Biochemist: The target is Cmr5 from Bacteroidota, a protein associated with the CRISPR type III-B/RAMP module.

Its sequence: MVTEEEKEEISKKVSFDFEKLKGFISENEDFVKKDASAGIFSLGVLVHLVFSMQQANLGSTPFEKKLKGLHIASRDVERIYTEAVEKINQYSYQNTYKDLREFIADKLSTHKKEIEKMSNQEISFNFVCGLELGRKFKS

The starting 84-residue minibinder: MKKEELEKILKEKAKKSPSSIEQKYRLVAADYFVEVVEKKGGNLDDIDLEDKDLKHAVKGYVFLSGLKDMDPKELREKVKKILE

Structure prediction before any mutation:
Amino acid sequence: MVTEEEKEEISKKVSFDFEKLKGFISENEDFVKKDASAGIFSLGVLVHLVFSMQQANLGSTPFEKKLKGLHIASRDVERIYTEAVEKINQYSYQNTYKDLREFIADKLSTHKKEIEKMSNQEISFNFVCGLELGRKFKS
Amino acid sequence: MKKEELEKILKEKAKKSPSSIEQKYRLVAADYFVEVVEKKGGNLDDIDLEDKDLKHAVKGYVFLSGLKDMDPKELREKVKKILE
């Protein structure tokens, strides 16, 4: 049985405020300095939400285990995006994170050539920052 | 400070992280920070404090290390604290 206190706790863990993310990116151009970086950072935020969603609903984070680490290359970016979206759809959160998902897709497609030229270090860095800072953008 | 010394210091600090996941975050941030210093000539002391890539690397490392404030005017002092 899920209590009202448990429902509220779950809701807080999986909540997201897209305006907070956009505000953060705008206020921190020296941190998230270009649109390709913003796309990868935001992908990290989306993946954080998948981890939160899985933790809240399953008590574990199988997507985190599947990633096997935090060092990713440019060739992994589209795959991680696709897999994250599949998990969101699997748990019926596709409308909750729609604006974030579309923002990421736009940045990744628009800046694909730039992303392909980024070092693994820069890609991993932006992704991990999004993973860690994703909790800041909850409602 | 040369990039090789920076790399050694950051990796030693990462080994002292309280958890495996925090160590992984710090290593990712360290790798990027070292790459930025290398691309800018290999010596941290010669890089302009207003350099956008340096700010990016340092600010991210600060966030991932649990330090919440990023004050550009204190950038050099924050770098010293990271390296202590």
């Amino acid at each position: 049985m899920v209590t009202e206190e448990e429902k509220e706790e779950i809701s807080k863990k999986v909540s997201f405020d897209f305006e907070k993310l956009k505000g953060f990116i705008s206020e921190n151009e020296d941190f998230v300095k270009k649109d390709a970086s913003a796309g990868i950072f935001s992908l990290g935020v989306l993946v954080h939400l998948v981890f939160s969603m899985q933790q809240a609903n399953l008590g574990s984070t199988p997507f985190e285990k599947k990633l096997k680490g935090l060092h990713i290359a440019s060739r992994d970016v589209e795959r991680i995006y696709t897999e994250a979206v599949e998990k969101i759809n699997q748990y019926s959160y596709q409308n909750t994170y729609k604006d974030l998902r579309e923002f990421i897709a736009d940045k990744l497609s628009t800046h694909k050539k730039e992303i392909e030229k980024m070092s693994n270090q820069e890609i991993s860095f932006n992704f991990v920052c999004g993973l860690e800072l994703g909790r800041k953008f909850k409602s | 400070m040369k990039k090789e010394e920076l790399e050694k210091i950051l990796k030693e600090k990462a080994k002292k992280s309280p958890s495996s996941i925090e160590q992984k975050y710090r290593l990712v941030a360290a790798d990027y920070f070292v790459e930025v210093v290398e691309k800018k000539g290999g010596n941290l002391d010669d890089i302009d404090l207003e350099d956008k890539d340096l700010k990016h690397a340092v600010k991210g490392y600060v966030f991932l290390s649990g330090l919440k404030d990023m004050d550009p005017k204190e950038l050099r002092e924050k770098v010293k604290k990271i390296l202590e």

Where do they meet?

Structural biologist: On a mostly helical site, where target F31, F125, V128, C129 and L133 form a hydrophobic patch beside charged D30, K33 and E132. The binder approaches with helix 2, carrying Y25, V28 and Y32, and helix 3, carrying H56, K59, F63 and L64. All structures, and all verdicts on whether binding rises, falls or holds, are computed rather than measured.

Biochemist: What happens with binder changes Y25→N, Y32→K and L64→K?

Structural biologist: The variant comes out far behind the start in the prediction, with no reliable placement. Binder Y25 and L64 originally cover target V128, and Y32 lies against target F125. Polar replacements probably suit that greasy surface poorly, though their effects cannot be separated.

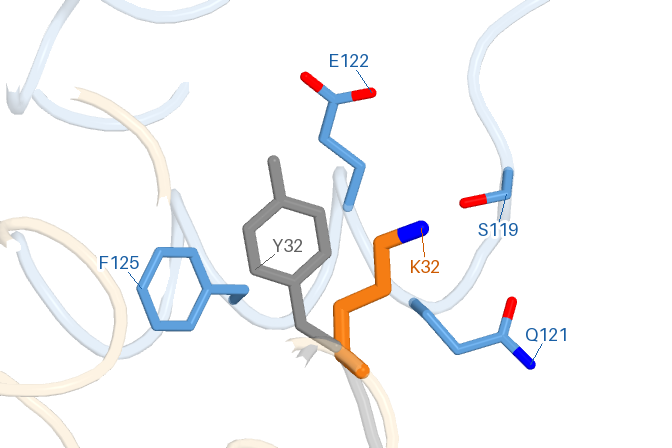
Y32→K overlaid on the earlier pose near target Q121, E122 and F125, with the old side chain gray, the new orange and target residues blue. Throughout, dashed lines are the polar contacts of just the one model drawn; the text goes by what most predictions agree on, which may be fewer bonds.

Biochemist: And Y25→D, G42→K and K59→F?

Structural biologist: That is less likely to bind than the start, by the model. Binder D25 loses target L70 and puts negative charge beside target E132. F59 still meets target F31 but cannot make lysine's hydrogen bond to N28 or salt bridge to D30. Binder H56 also loses hydrogen bonds, while loop position 42 stays out of contact.

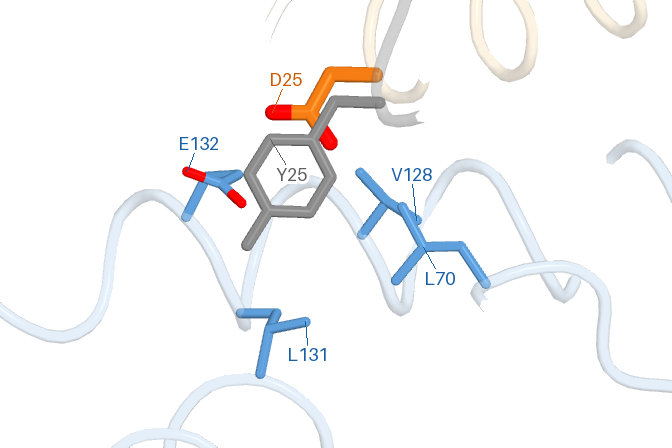
Y25→D with target L70, V128, L131 and E132.

Biochemist: What about Y61→H with K78→I?

Structural biologist: It comes out ahead in the prediction and becomes the current lead. Position 61 in helix 3 only grazes target F125 either way, and 78 in helix 4 makes no lasting contact. Elsewhere, binder Y25 gains target L131, and K59 rests against target D30 but loses its hydrogen bond to N28. These contacts do not clearly explain the gain.

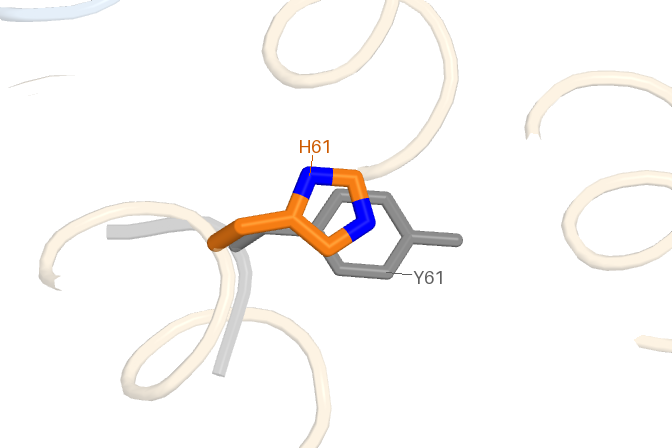
Y61→H, with no target residue near enough to draw.

Biochemist: On that background, Y32→S, F63→L and K68→L?

Structural biologist: Predicted binding falls far behind, and the binder's position becomes uncertain. The changes remove one ring from target F125 and another from target F24, F31 and L133. Smaller side chains plausibly leave those surfaces uncovered. Loop residue 68 has no stable contact to lose.

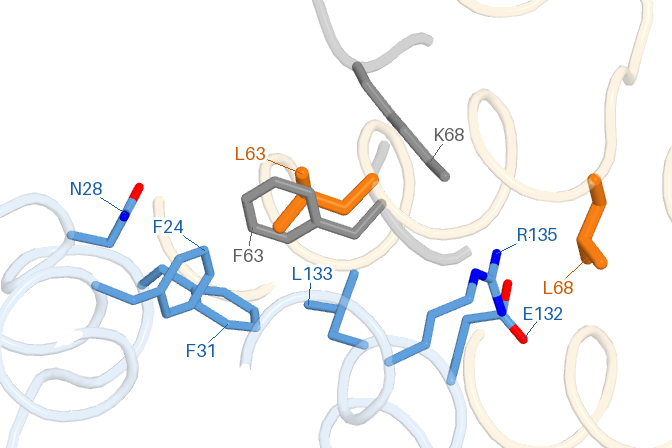
F63→L and K68→L overlaid on the earlier pose near target F24, F31, L133 and R135.

Biochemist: How do A29→P, D31→W and A57→G fare?

Structural biologist: The model finds binding much less likely and settles on no dependable arrangement. In the current lead, A29 sits against target F125, A57 skims it, and D31 brushes target H71 and Q121. Proline and glycine may destabilize the two contacting helices, and tryptophan may crowd the interface.

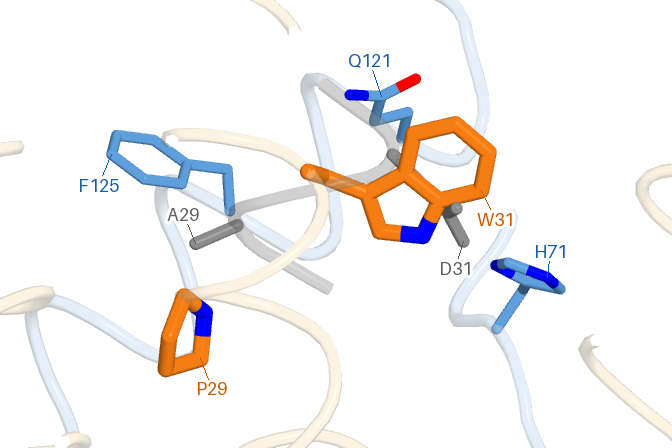
D31→W and A29→P with target H71, Q121 and F125.

Biochemist: And A57→P, L64→R and K68→S?

Structural biologist: Far behind in the prediction, without a trustworthy complex. Arginine brings charge where leucine lies against target V128, C129 and E132, and proline may distort helix 3. Either seems a likelier cause than the loop change at 68.

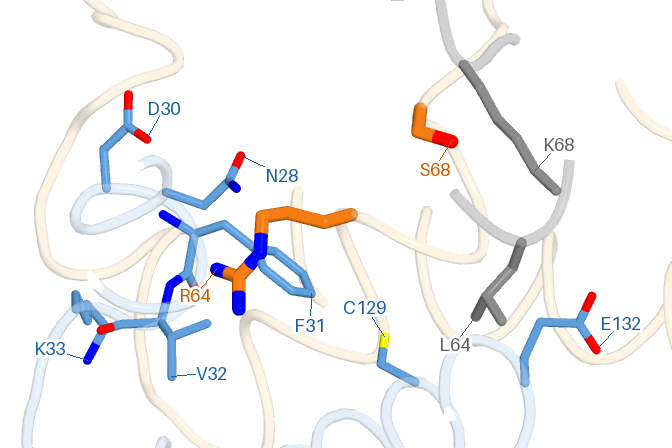
L64→R and K68→S overlaid on the earlier pose near target F31, C129 and E132.

Biochemist: What do Y32→F, A57→Y and G60→E do?

Structural biologist: They make binding much less likely, by the model, which cannot place the binder reliably. Binder A57 and G60 lie just within reach of target F125, so larger residues may not fit. Position 32 keeps its ring, and any cost of losing the hydroxyl cannot be separated out.

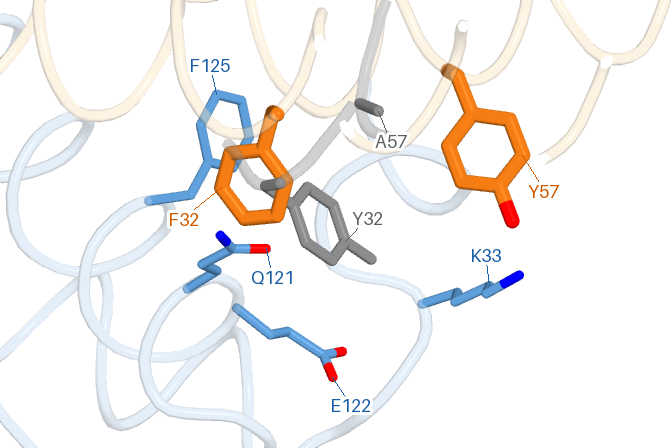
Y32→F and A57→Y with target K33, Q121, E122 and F125.

Biochemist: How about K24→E, A29→M and K52→D?

Structural biologist: The prediction is about level, so the current lead stays. Binder E24 gains a hydrogen bond to the backbone of target L70, M29 extends to target C129, and D52 forms a salt bridge with target K33. However, binder V28 and L64 lose hydrophobic contacts, which may cancel those gains.

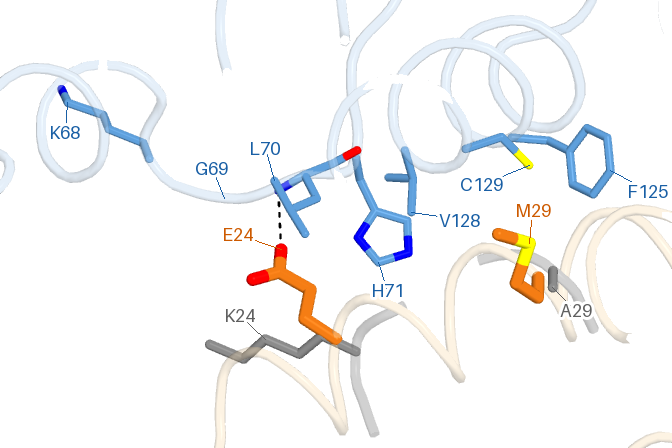
K24→E and A29→M with target G69, L70, F125 and C129.

Biochemist: And E35→R, D53→L and L64→Y?

Structural biologist: This variant trails far behind in the prediction, with no credible docking. It removes the acids that hydrogen-bond to target S119 and pair with target K33. Tyrosine may also be too bulky for leucine's place against target V128 and C129.

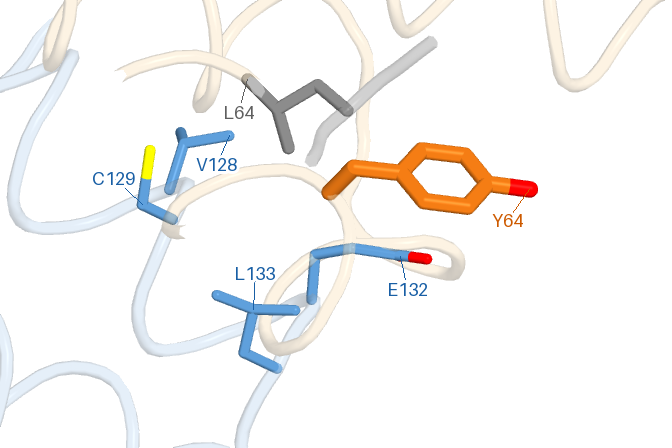
L64→Y overlaid on the earlier pose near target V128, C129, E132 and L133.

Biochemist: What of H61→F with D71→E?

Structural biologist: Modelled binding is essentially unchanged, and neither is kept. Position 61 still only grazes target F125, and loop position 71 stays out of contact. A hydrogen bond appears between binder D31 and target H71 without evident benefit.

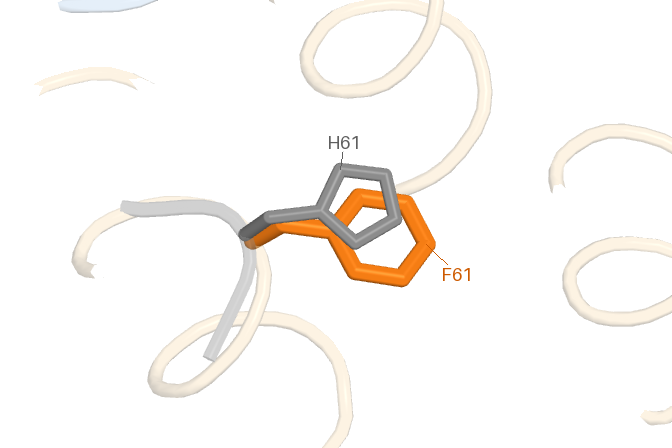
H61→F, with no target residue near enough to draw.

Biochemist: And K24→R, Y25→E and K68→F?

Structural biologist: About as likely to bind, by the model, so the current lead holds. Binder E25 retains target V128 but loses L131 and sits near the like-charged E132. Binder F68 gains target L133, perhaps compensating, while R24 merely brushes target G69.

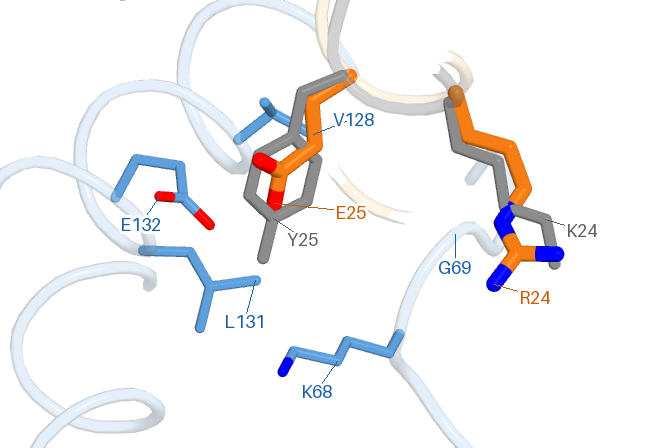
Y25→E and K24→R with target G69, V128, L131 and E132.

Biochemist: What follows from K55→R, H56→R and F63→Y?

Structural biologist: The variant comes out ahead in the prediction and becomes the current lead. Binder R55 turns a glancing contact with target D30 into a salt bridge. R56 keeps the hydrogen bond to target F31's backbone, but loses those to D30 and N126 and lies near positive K33. Binder Y63 holds target F31 and L133 while releasing F24. Hydrogen bonds also form from binder D31 to target H71 and binder K59 to target N28. The new polar links may outweigh the losses, but no single change can take the credit.

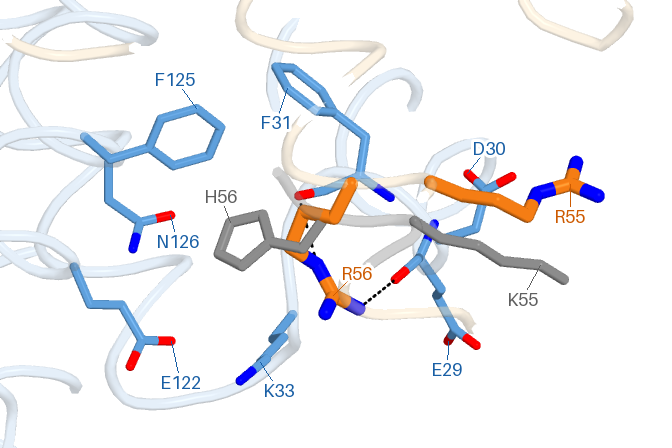
H56→R and K55→R with target D30, F31, K33 and N126.

Biochemist: From there, L64→A and L67→Y?

Structural biologist: Much less likely to bind, by the model. Alanine loses leucine's hold on target V128, C129 and E132, and loop residue Y67 supplies no lasting contact. Lost hydrophobic burial is the probable cause, and a new salt bridge from binder R56 to target E122 does not rescue it.

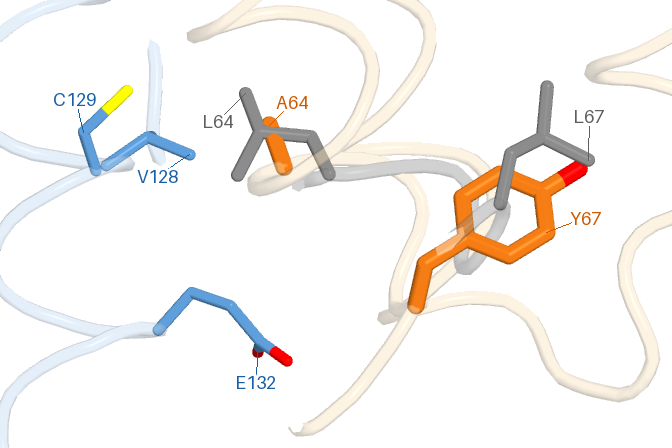
L64→A and L67→Y with target V128, C129 and E132.

Biochemist: What about E35→F, K59→R and Y63→F?

Structural biologist: It lands far behind in the prediction, its placement unresolved. Phenylalanine at 63 is tolerated in earlier designs, so suspicion falls on the others. Binder F35 cannot keep the hydrogen bond to target S119, and R59 may fit less well than lysine against target N28 and F31.

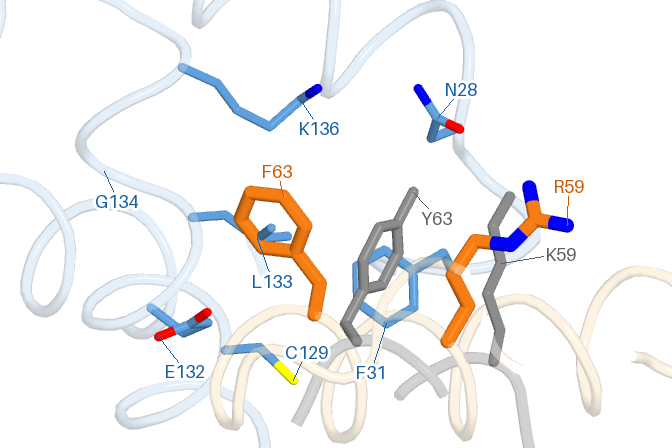
Y63→F and K59→R overlaid on the earlier pose near target N28, F31 and L133.

Biochemist: And Y25→W, L64→M and K68→D?

Structural biologist: That comes out behind in the prediction. Binder W25 and M64 touch the same target residues as before, and position 68 trades an unfavorable charge near target R135 for a salt bridge with target K136. The contacts leave the decline unexplained.

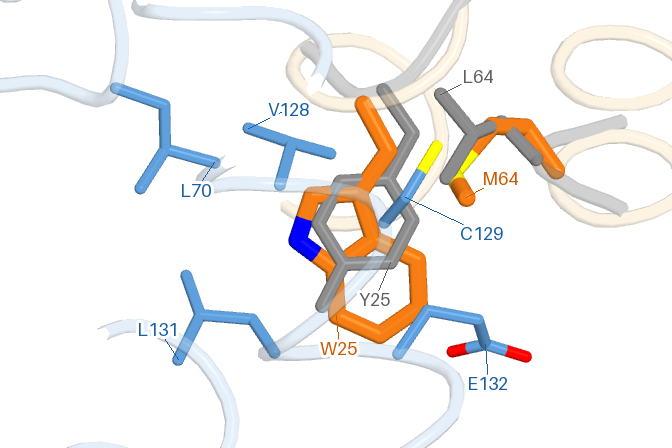
Y25→W and L64→M with target L70, V128, C129 and E132.

Biochemist: How does V28→Q with R56→Q do?

Structural biologist: The model rates it much less likely to bind. Binder Q28 hydrogen-bonds to target L70's backbone but gives up valine's contacts with S124, F125 and V128. Binder Q56 recovers the contacts histidine makes there, so the polar residue at 28 is the likelier cause.

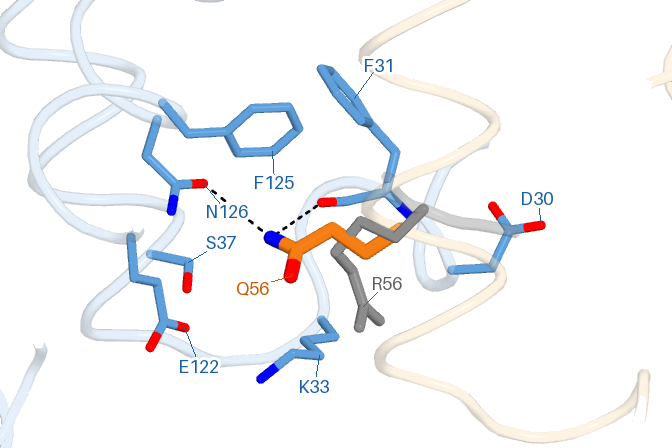
R56→Q with target D30, F31, K33, F125 and N126.

Biochemist: And Y32→V, A57→D and G60→E?

Structural biologist: Far behind in the prediction, with no convincing bound arrangement. Valine removes the ring lying against target E122 and F125. The acids bring bulk and charge close to that same phenylalanine, where burying them is probably costly.

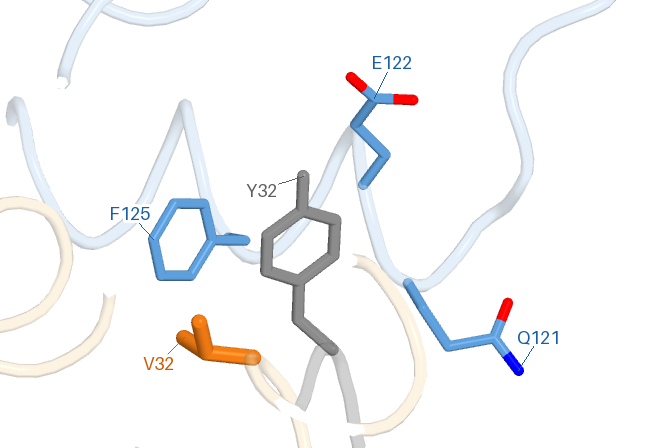
Y32→V overlaid on the earlier pose near target Q121, E122 and F125.

Biochemist: What happens with Y25→D, H61→F and Y63→F?

Structural biologist: Binding becomes less likely, by the model. Binder D25 again loses target L70 and may be repelled by E132, while binder V28 and D31 let go of target H71. F63 keeps target L133 but loses F31, and binder position 61 remains out of contact.

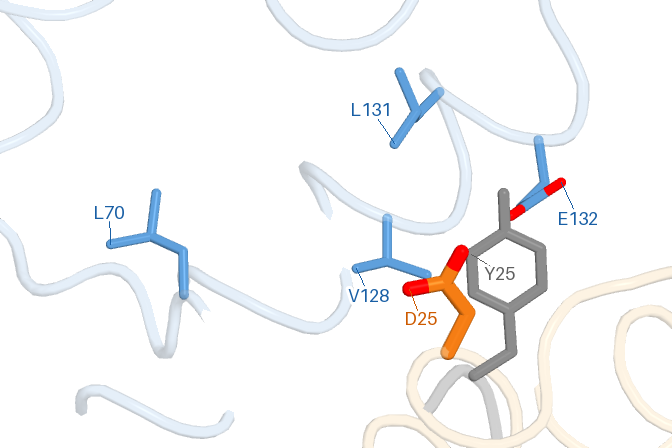
Y25→D with target L70, V128, L131 and E132.

Biochemist: And K59→N, Y63→W and K68→N?

Structural biologist: The prediction puts it far behind. Binder W63 spreads onto target F24 and N28, and N68 removes the like charge near target R135. But the shorter N59 loses target N28 and F31, and binder R56 parts from target K33. Losing lysine's reach may cost more than the larger ring adds.

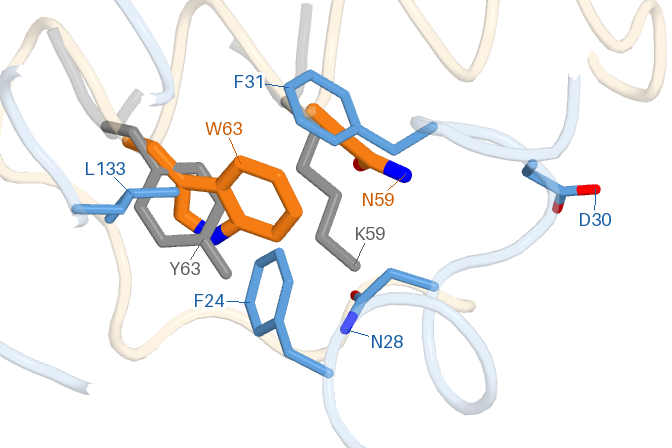
Y63→W and K59→N with target F24, N28, F31 and L133.

Biochemist: Which design is best overall?

Structural biologist: The one carrying Y61→H, K78→I, K55→R, H56→R and F63→Y. It comes out far ahead of the start in the prediction, with a confidently modelled interface.

Its sequence: MKKEELEKILKEKAKKSPSSIEQKYRLVAADYFVEVVEKKGGNLDDIDLEDKDLRRAVKGHVYLSGLKDMDPKELREIVKKILE

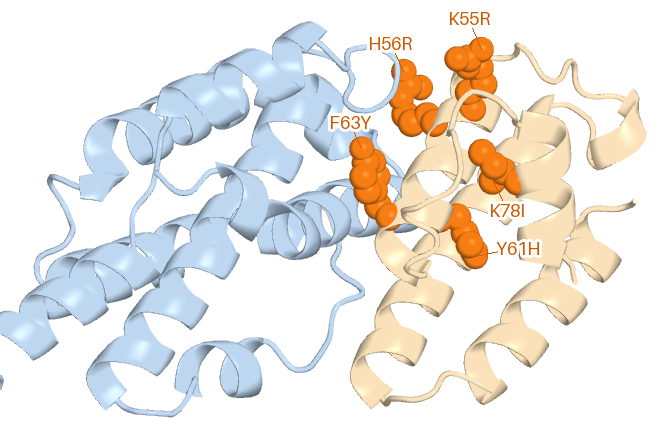
The final complex, with the target pale blue, the binder pale orange and side chains differing from the start as orange spheres.

Biochemist: So what does this target want from a binder?

Structural biologist: Every variant combines changes, so individual preferences are inferences. The predictions favor a hydrophobic core, with binder V28 against target F125 and V128, and binder L64 against target V128 and C129. Around it they favor aromatic rings: Y25 on target L70 and V128, Y32 on target F125, and Y63 on target F31 and L133.

At the rim, they favor polar side chains that reach a partner: D31 to target H71, E35 to target S119, R55 to target D30, R56 to target F31's backbone, and K59 to target N28.

Within the binder, they favor keeping 57 and 60 small and avoiding proline in the contacting helices, a polar residue at 28, aspartate at 25, and charged, tiny or bulky replacements at 64. Extra rim contacts appear to offer little predicted benefit when the hydrophobic core loosens.